The target was the nitrogen fixation protein NifW from Alteromonadales.

Target sequence: MSGLTIEQQLAEMKSVEELMLFFDISCESDFIKQHGSALIKRFSGNILIKKPIDWFDYRRCLKNAYCRIQRSLLPAGQRSACRGCTSCERR

Starting nanobody, numbered sequentially rather than by an antibody scheme: QVQLQESGGGLVQAGGSLKLSCTASGLPLIVLRMGWFRQIARKKREFVASIEVVDGSANYLDSVKGRFIISRDDAKNTLYLQMNSLKPEDTAVYYCAASVSPLSSRFGERYNYWGQGTQVTVSS

All structures and binding changes described here were computed predictions, and none was measured.

## Position 29

The first variant changed L to I at position 29 in the binder's CDR1, where leucine had rested against target K14, S15, V16 and I40. Predicted affinity rose, and this variant became the incumbent. Isoleucine kept those neighbors, added target M13 and L19, and formed a backbone-to-backbone hydrogen bond with M13. Its different branching probably let the main chain settle against the target's loop.

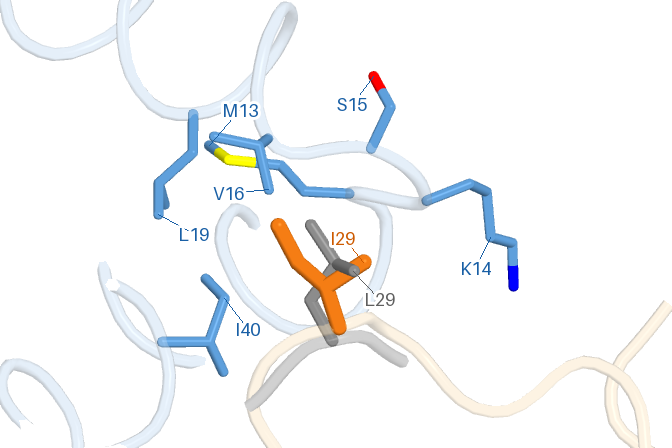
L to I at position 29 beside target M13, K14, S15, V16, L19 and I40, with the old side chain gray, the new one orange and target residues blue. Only one of the repeated predictions is pictured each time, with dashes for its possible hydrogen bonds; a bond that most other predictions lack is treated as absent in the text.

## Positions 30 and 101

This variant combined I to L at position 30 in CDR1 with S to Y at position 101 in CDR3. I30 had contacted target I40 and F43, while S101 had hydrogen-bonded to target E7. The pair underperformed badly in silico. L30 added target L10, but Y101 only grazed E7, and binder L32, V100 and P102 each gave up contact. Tyrosine may have crowded the interface, though neither change was isolated.

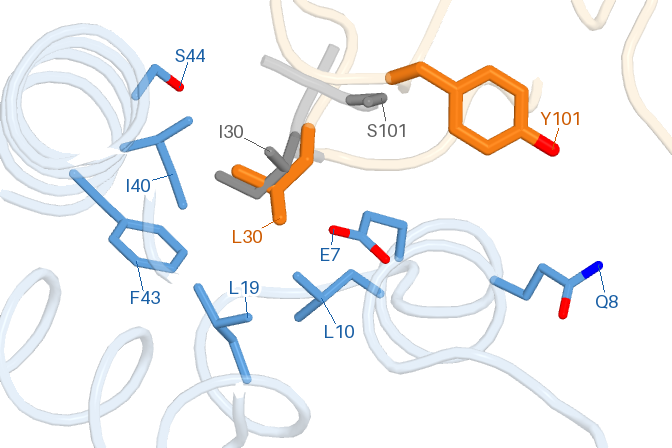
I to L at position 30 and S to Y at position 101, near target E7, L10, I40 and F43.

## Position 30

The change was I to V at position 30, shortening the side chain that touched target I40 and F43. It was predicted to be harmless, without displacing the incumbent. Valine held F43 and traded I40 for target L19, so this hydrophobic patch apparently accepted a smaller branched residue.

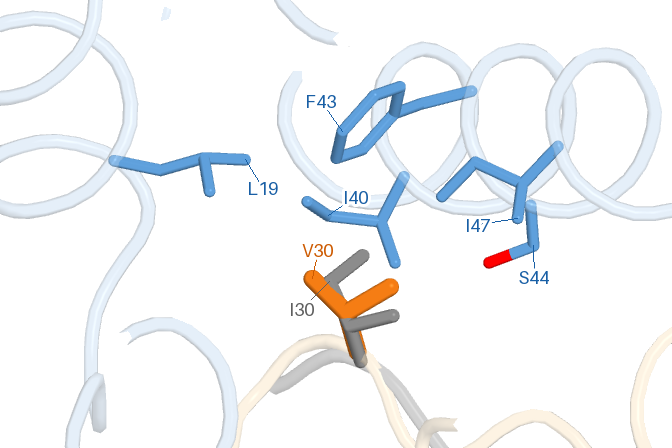
I to V at position 30, among target L19, I40 and F43.

## Positions 101 and 112

In CDR3, S to Y at position 101 accompanied N to F at position 112. Serine had hydrogen-bonded to target E7, and asparagine had brushed target A11. Predicted affinity fell sharply. The binder could not be placed reliably, leaving no contacts to interpret. Either aromatic ring might have been responsible, although both variants carrying Y101 had now fared poorly.

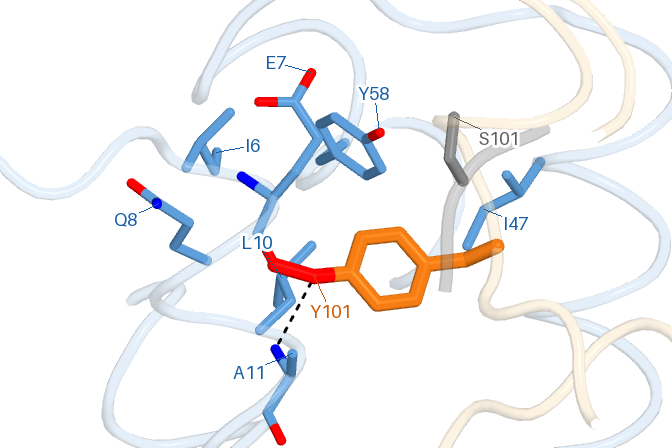
S to Y at position 101, near target E7, L10 and A11.

## Position 30 again

This variant changed I to Y at position 30, the binder's contact with target I40 and F43. The change was predicted to be very harmful, and the modelled binding arrangement became uncertain. A site that accommodated isoleucine or valine plausibly lacked room for a large ring with a polar tip.

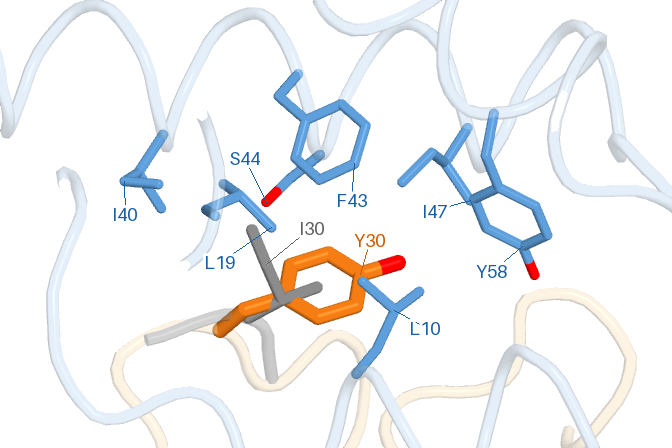
I to Y at position 30, surrounded by target L10, L19, I40, F43 and I47.

## Position 33

The change was R to Y at position 33 in CDR1, where arginine had made only glancing contact with target L48. This variant outperformed the incumbent by a wide margin in silico and replaced it. Tyrosine lay against L48, probably covering that helical leucine better than a flexible, charged chain could. Removing a positive charge from a binder facing several target lysines may also have helped.

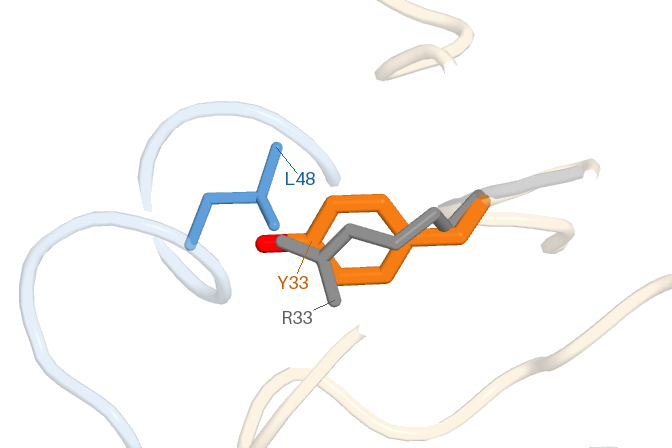
R to Y at position 33, next to target L48.

## Positions 32 and 110

L to Y at position 32 in CDR1 came with R to K at position 110 in CDR3. L32 had sat against target S44, I47 and L48, while R110 had no consistent partner in the incumbent. Predicted affinity dropped steeply. Y32 kept the same neighbors and K110 stayed unengaged, but binder Y33 lost L48, I30 lost target I40 and V54 lost target K41. Despite new contacts elsewhere, the larger ring may have displaced useful packing, though the lysine could not be excluded as a cause.

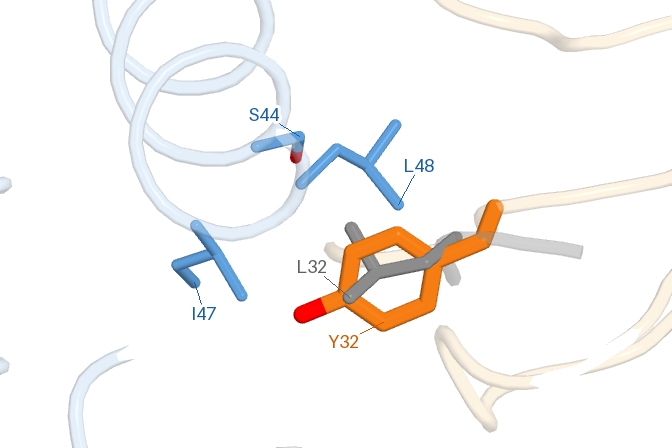
L to Y at position 32, against target S44, I47 and L48.

## Position 102

This variant changed P to K at position 102 in CDR3, where proline had touched target I47 and L48. It underperformed in silico. Lysine left L48 but formed a salt bridge with target E7, hydrogen-bonded to Y58 and the P52 backbone, and lay along I47, K51 and P52. These extra contacts did not explain the decline. Proline's rigidity and compact nonpolar surface may have been worth more.

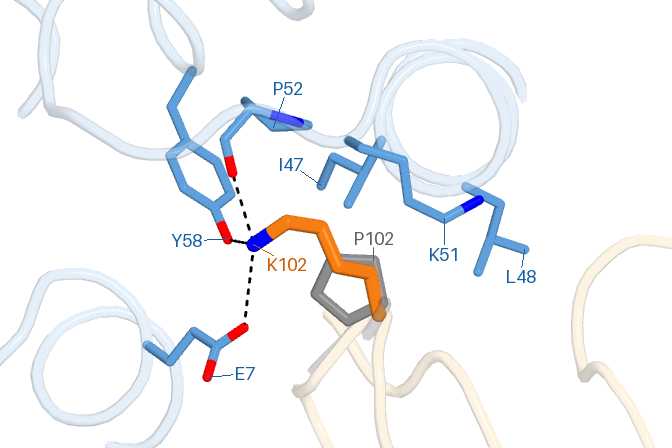
P to K at position 102, with target E7, I47, L48, K51, P52 and Y58.

## Positions 27 and 30

Two CDR1 changes came together: L to I at position 27 and I to V at position 30. L27 had skimmed target K14, and I30 had met target I40 and F43. The combination was predicted to be strongly harmful. I27 still skimmed K14 and V30 touched L19 and F43, which offered little explanation. Since valine had been tolerated earlier, suspicion fell on I27, perhaps through an effect on loop shape.

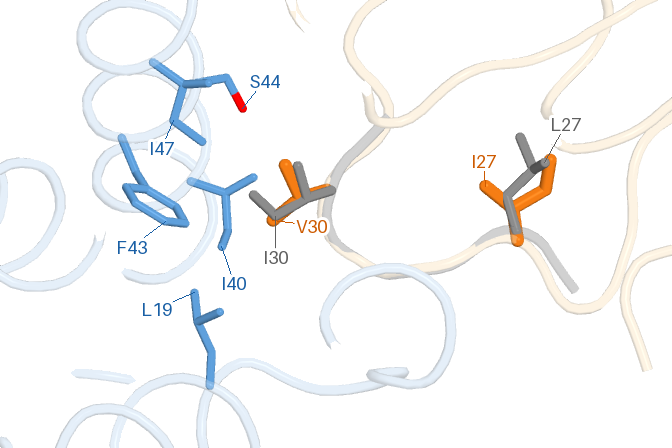
I to V at position 30 and L to I at position 27, with target L19, I40 and F43.

## Position 30 with Y33 present

I to V at position 30 was tried alone on the incumbent carrying Y33, again altering the contact with target I40 and F43. Predicted affinity held steady, and isoleucine was retained. Valine kept only F43, which apparently sufficed. This pointed to I27, alone or together with V30, as the source of the previous loss.

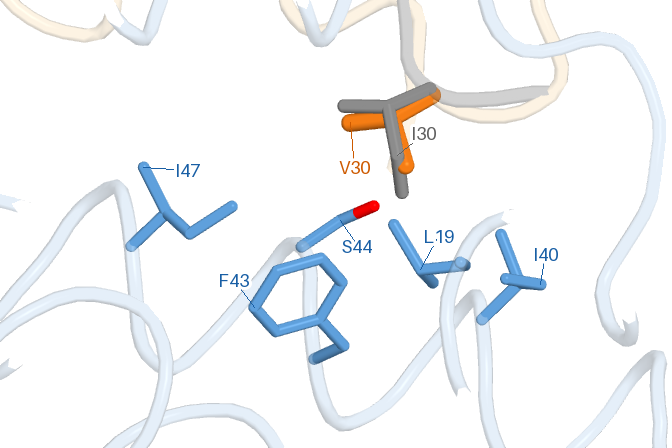
I to V at position 30, near target L19, I40 and F43.

## Positions 29 and 100

This variant paired I to R at position 29 with V to I at position 100 in CDR3. I29 had contacted target M13 through V16 and I40, including the M13 backbone bond, while V100 had touched target E7 and A11. It greatly underperformed in silico and yielded no dependable binding geometry. A long, charged side chain on a largely nonpolar patch seemed the likelier problem, but neither change was tested alone.

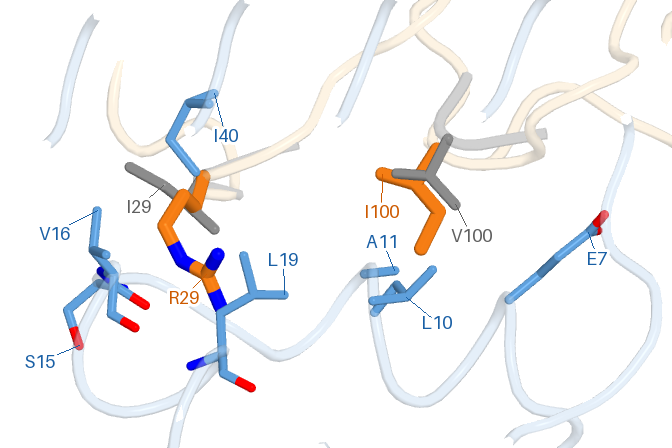
I to R at position 29 and V to I at position 100, laid onto the earlier design's pose near target E7, A11, V16 and I40.

## Positions 52 and 103

E to T at position 52 in CDR2 joined L to R at position 103 in CDR3. The old residues had lightly touched target L48 and K51, respectively. The pair was predicted to be helpful and became the incumbent. T52 remained marginal, whereas R103 formed a salt bridge with target E7, lay along K51 and hydrogen-bonded to the K51 and P52 backbone. Arginine's reach and multiple donors suited this site, but removing the glutamate could also have contributed.

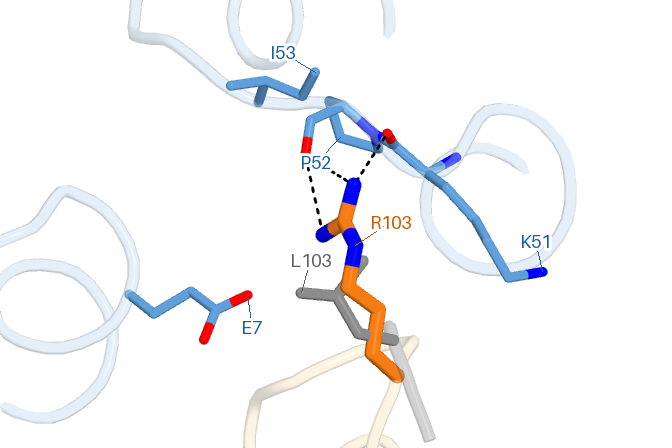
L to R at position 103, with target E7, K51, P52 and I53.

## Positions 29 and 113

The changes were I to A at position 29 and Y to D at position 113 in CDR3. I29 had spanned target M13 through V16 and I40, while Y113 had touched target A11 and hydrogen-bonded to its backbone. Predicted affinity barely moved, and neither change was kept. A29 preserved the M13 backbone bond and touched K14, S15 and L19. D113 disengaged, while binder N112 took up contact with A11. The backbone bond at position 29 may therefore have mattered more than side-chain size.

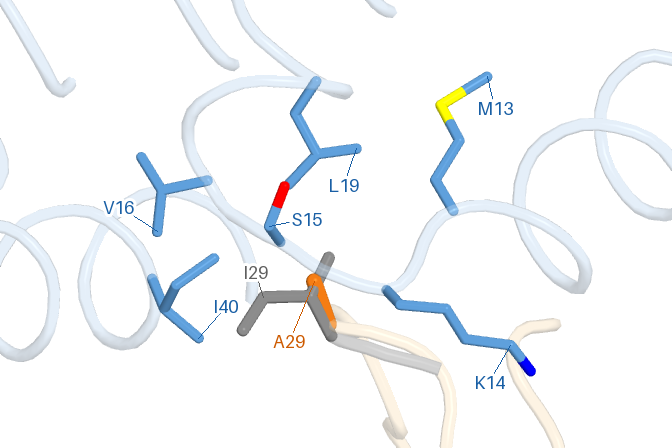
I to A at position 29, beside target M13, K14, S15, V16, L19 and I40.

## Position 57

The change was S to A at position 57, a CDR2 site without lasting target contact. This variant matched the incumbent in silico and was not adopted. Alanine also stayed clear of the target, which probably explained the tolerance, although binder V54 lost its contact with target S44.

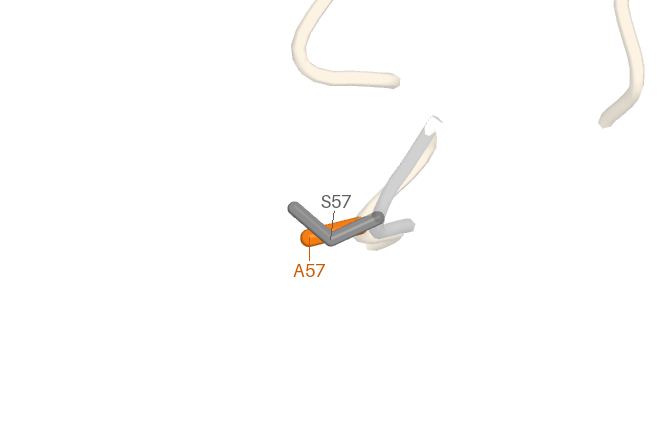
S to A at position 57, with no target residue close enough to draw.

## Position 101

This variant changed S to D at position 101, replacing the hydrogen-bond partner of target E7. The change was predicted to be harmless, but was not carried forward. Aspartate put a negative charge beside E7, and binder R103 lost its salt bridge to that residue. The contacts did not explain the tolerance, which suggested that neither polar link to E7 was essential.

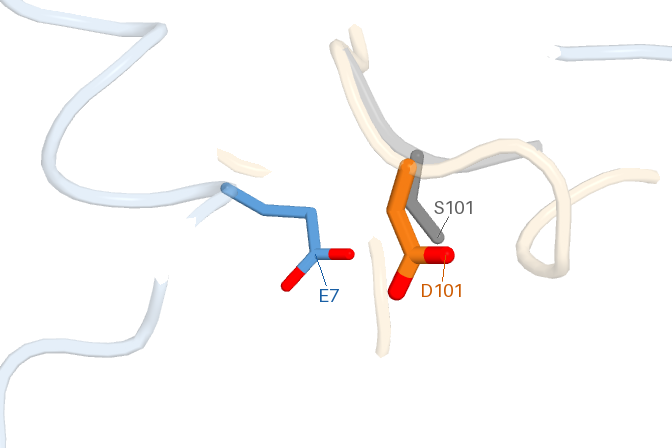
S to D at position 101, next to target E7.

## Positions 30 and 104

I to V at position 30 was combined with S to A at position 104 in CDR3. I30 had touched target I40 and F43, while S104 had no regular partner. Predicted affinity was essentially unchanged, so the incumbent stayed. V30 met L19 and F43, A104 remained unengaged, and binder P102 lost target I47. Keeping F43 covered again seemed sufficient at position 30.

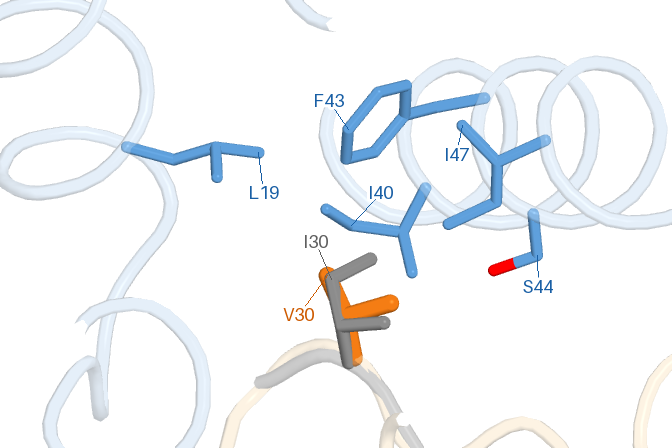
I to V at position 30, with target L19, I40 and F43.

## Position 113

The change was Y to Q at position 113, where tyrosine had rested on target A11 and hydrogen-bonded to its backbone. The variant drew level in silico and was set aside. Glutamine only grazed A11, while binder I30 gained target L19. Together with the earlier aspartate variant, this suggested that the tyrosine's contacts contributed little.

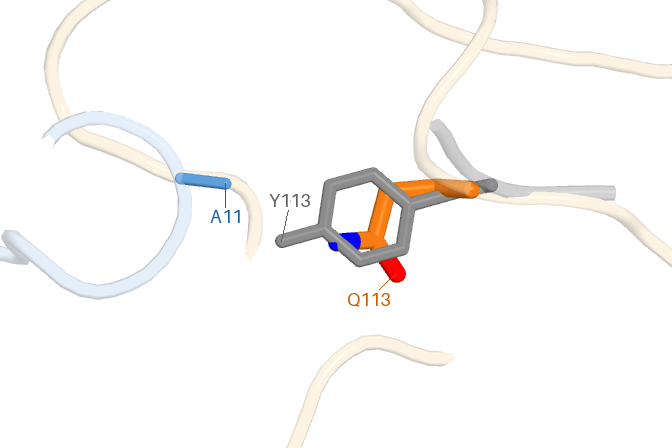
Y to Q at position 113, near target A11.

## Position 101 again

S to Y at position 101 was tried alone, replacing the serine that hydrogen-bonded to target E7. Predicted affinity fell, and the incumbent was retained. Tyrosine touched E7 without the bond, binder L32 lost target I47, and binder P102 lost target L48 and K51. Because aspartate had been tolerated, bulk disturbing nearby packing was a likelier cause than the missing bond.

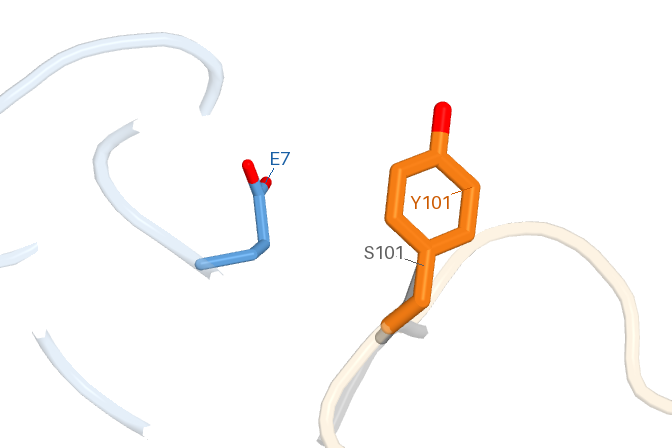
S to Y at position 101, against target E7.

## What the predictions favored

The best design carried L to I at position 29, R to Y at position 33, E to T at position 52 and L to R at position 103. It far outperformed the starting nanobody in silico, with a confidently modelled interface.

Final sequence: QVQLQESGGGLVQAGGSLKLSCTASGLPIIVLYMGWFRQIARKKREFVASITVVDGSANYLDSVKGRFIISRDDAKNTLYLQMNSLKPEDTAVYYCAASVSPRSSRFGERYNYWGQGTQVTVSS

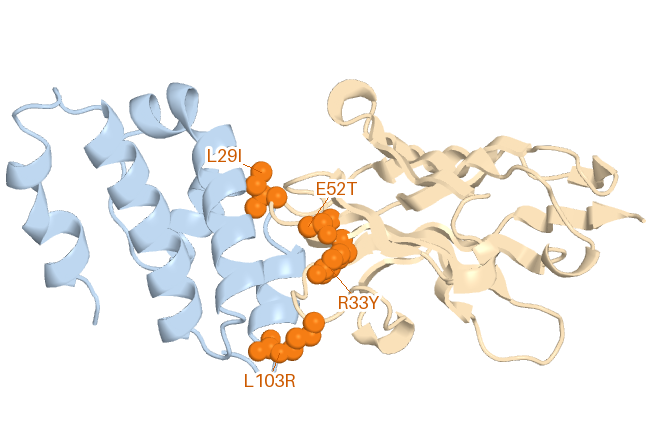
The final complex, with the target pale blue, the binder pale orange and side chains differing from the start shown as orange spheres.

The predictions favored nonpolar coverage of target I40, F43, I47 and L48, largely from CDR1. That meant isoleucine or valine at binder position 30, leucine at 32 and tyrosine at 33, the largest predicted gain from a single change. Position 29 suited a nonpolar residue that allowed backbone pairing with target M13. In CDR3, they favored a small residue at 101, proline at 102 and, with credit shared with T52, arginine at 103 reaching target E7 and the K51–P52 backbone. Binder positions 57, 104 and 113 appeared permissive.

The predictions argued against tyrosine at binder positions 30 and 101 and lysine at 102, despite its added bonds. On evidence from paired changes only, they also discouraged isoleucine at 27, arginine at 29 and tyrosine at 32.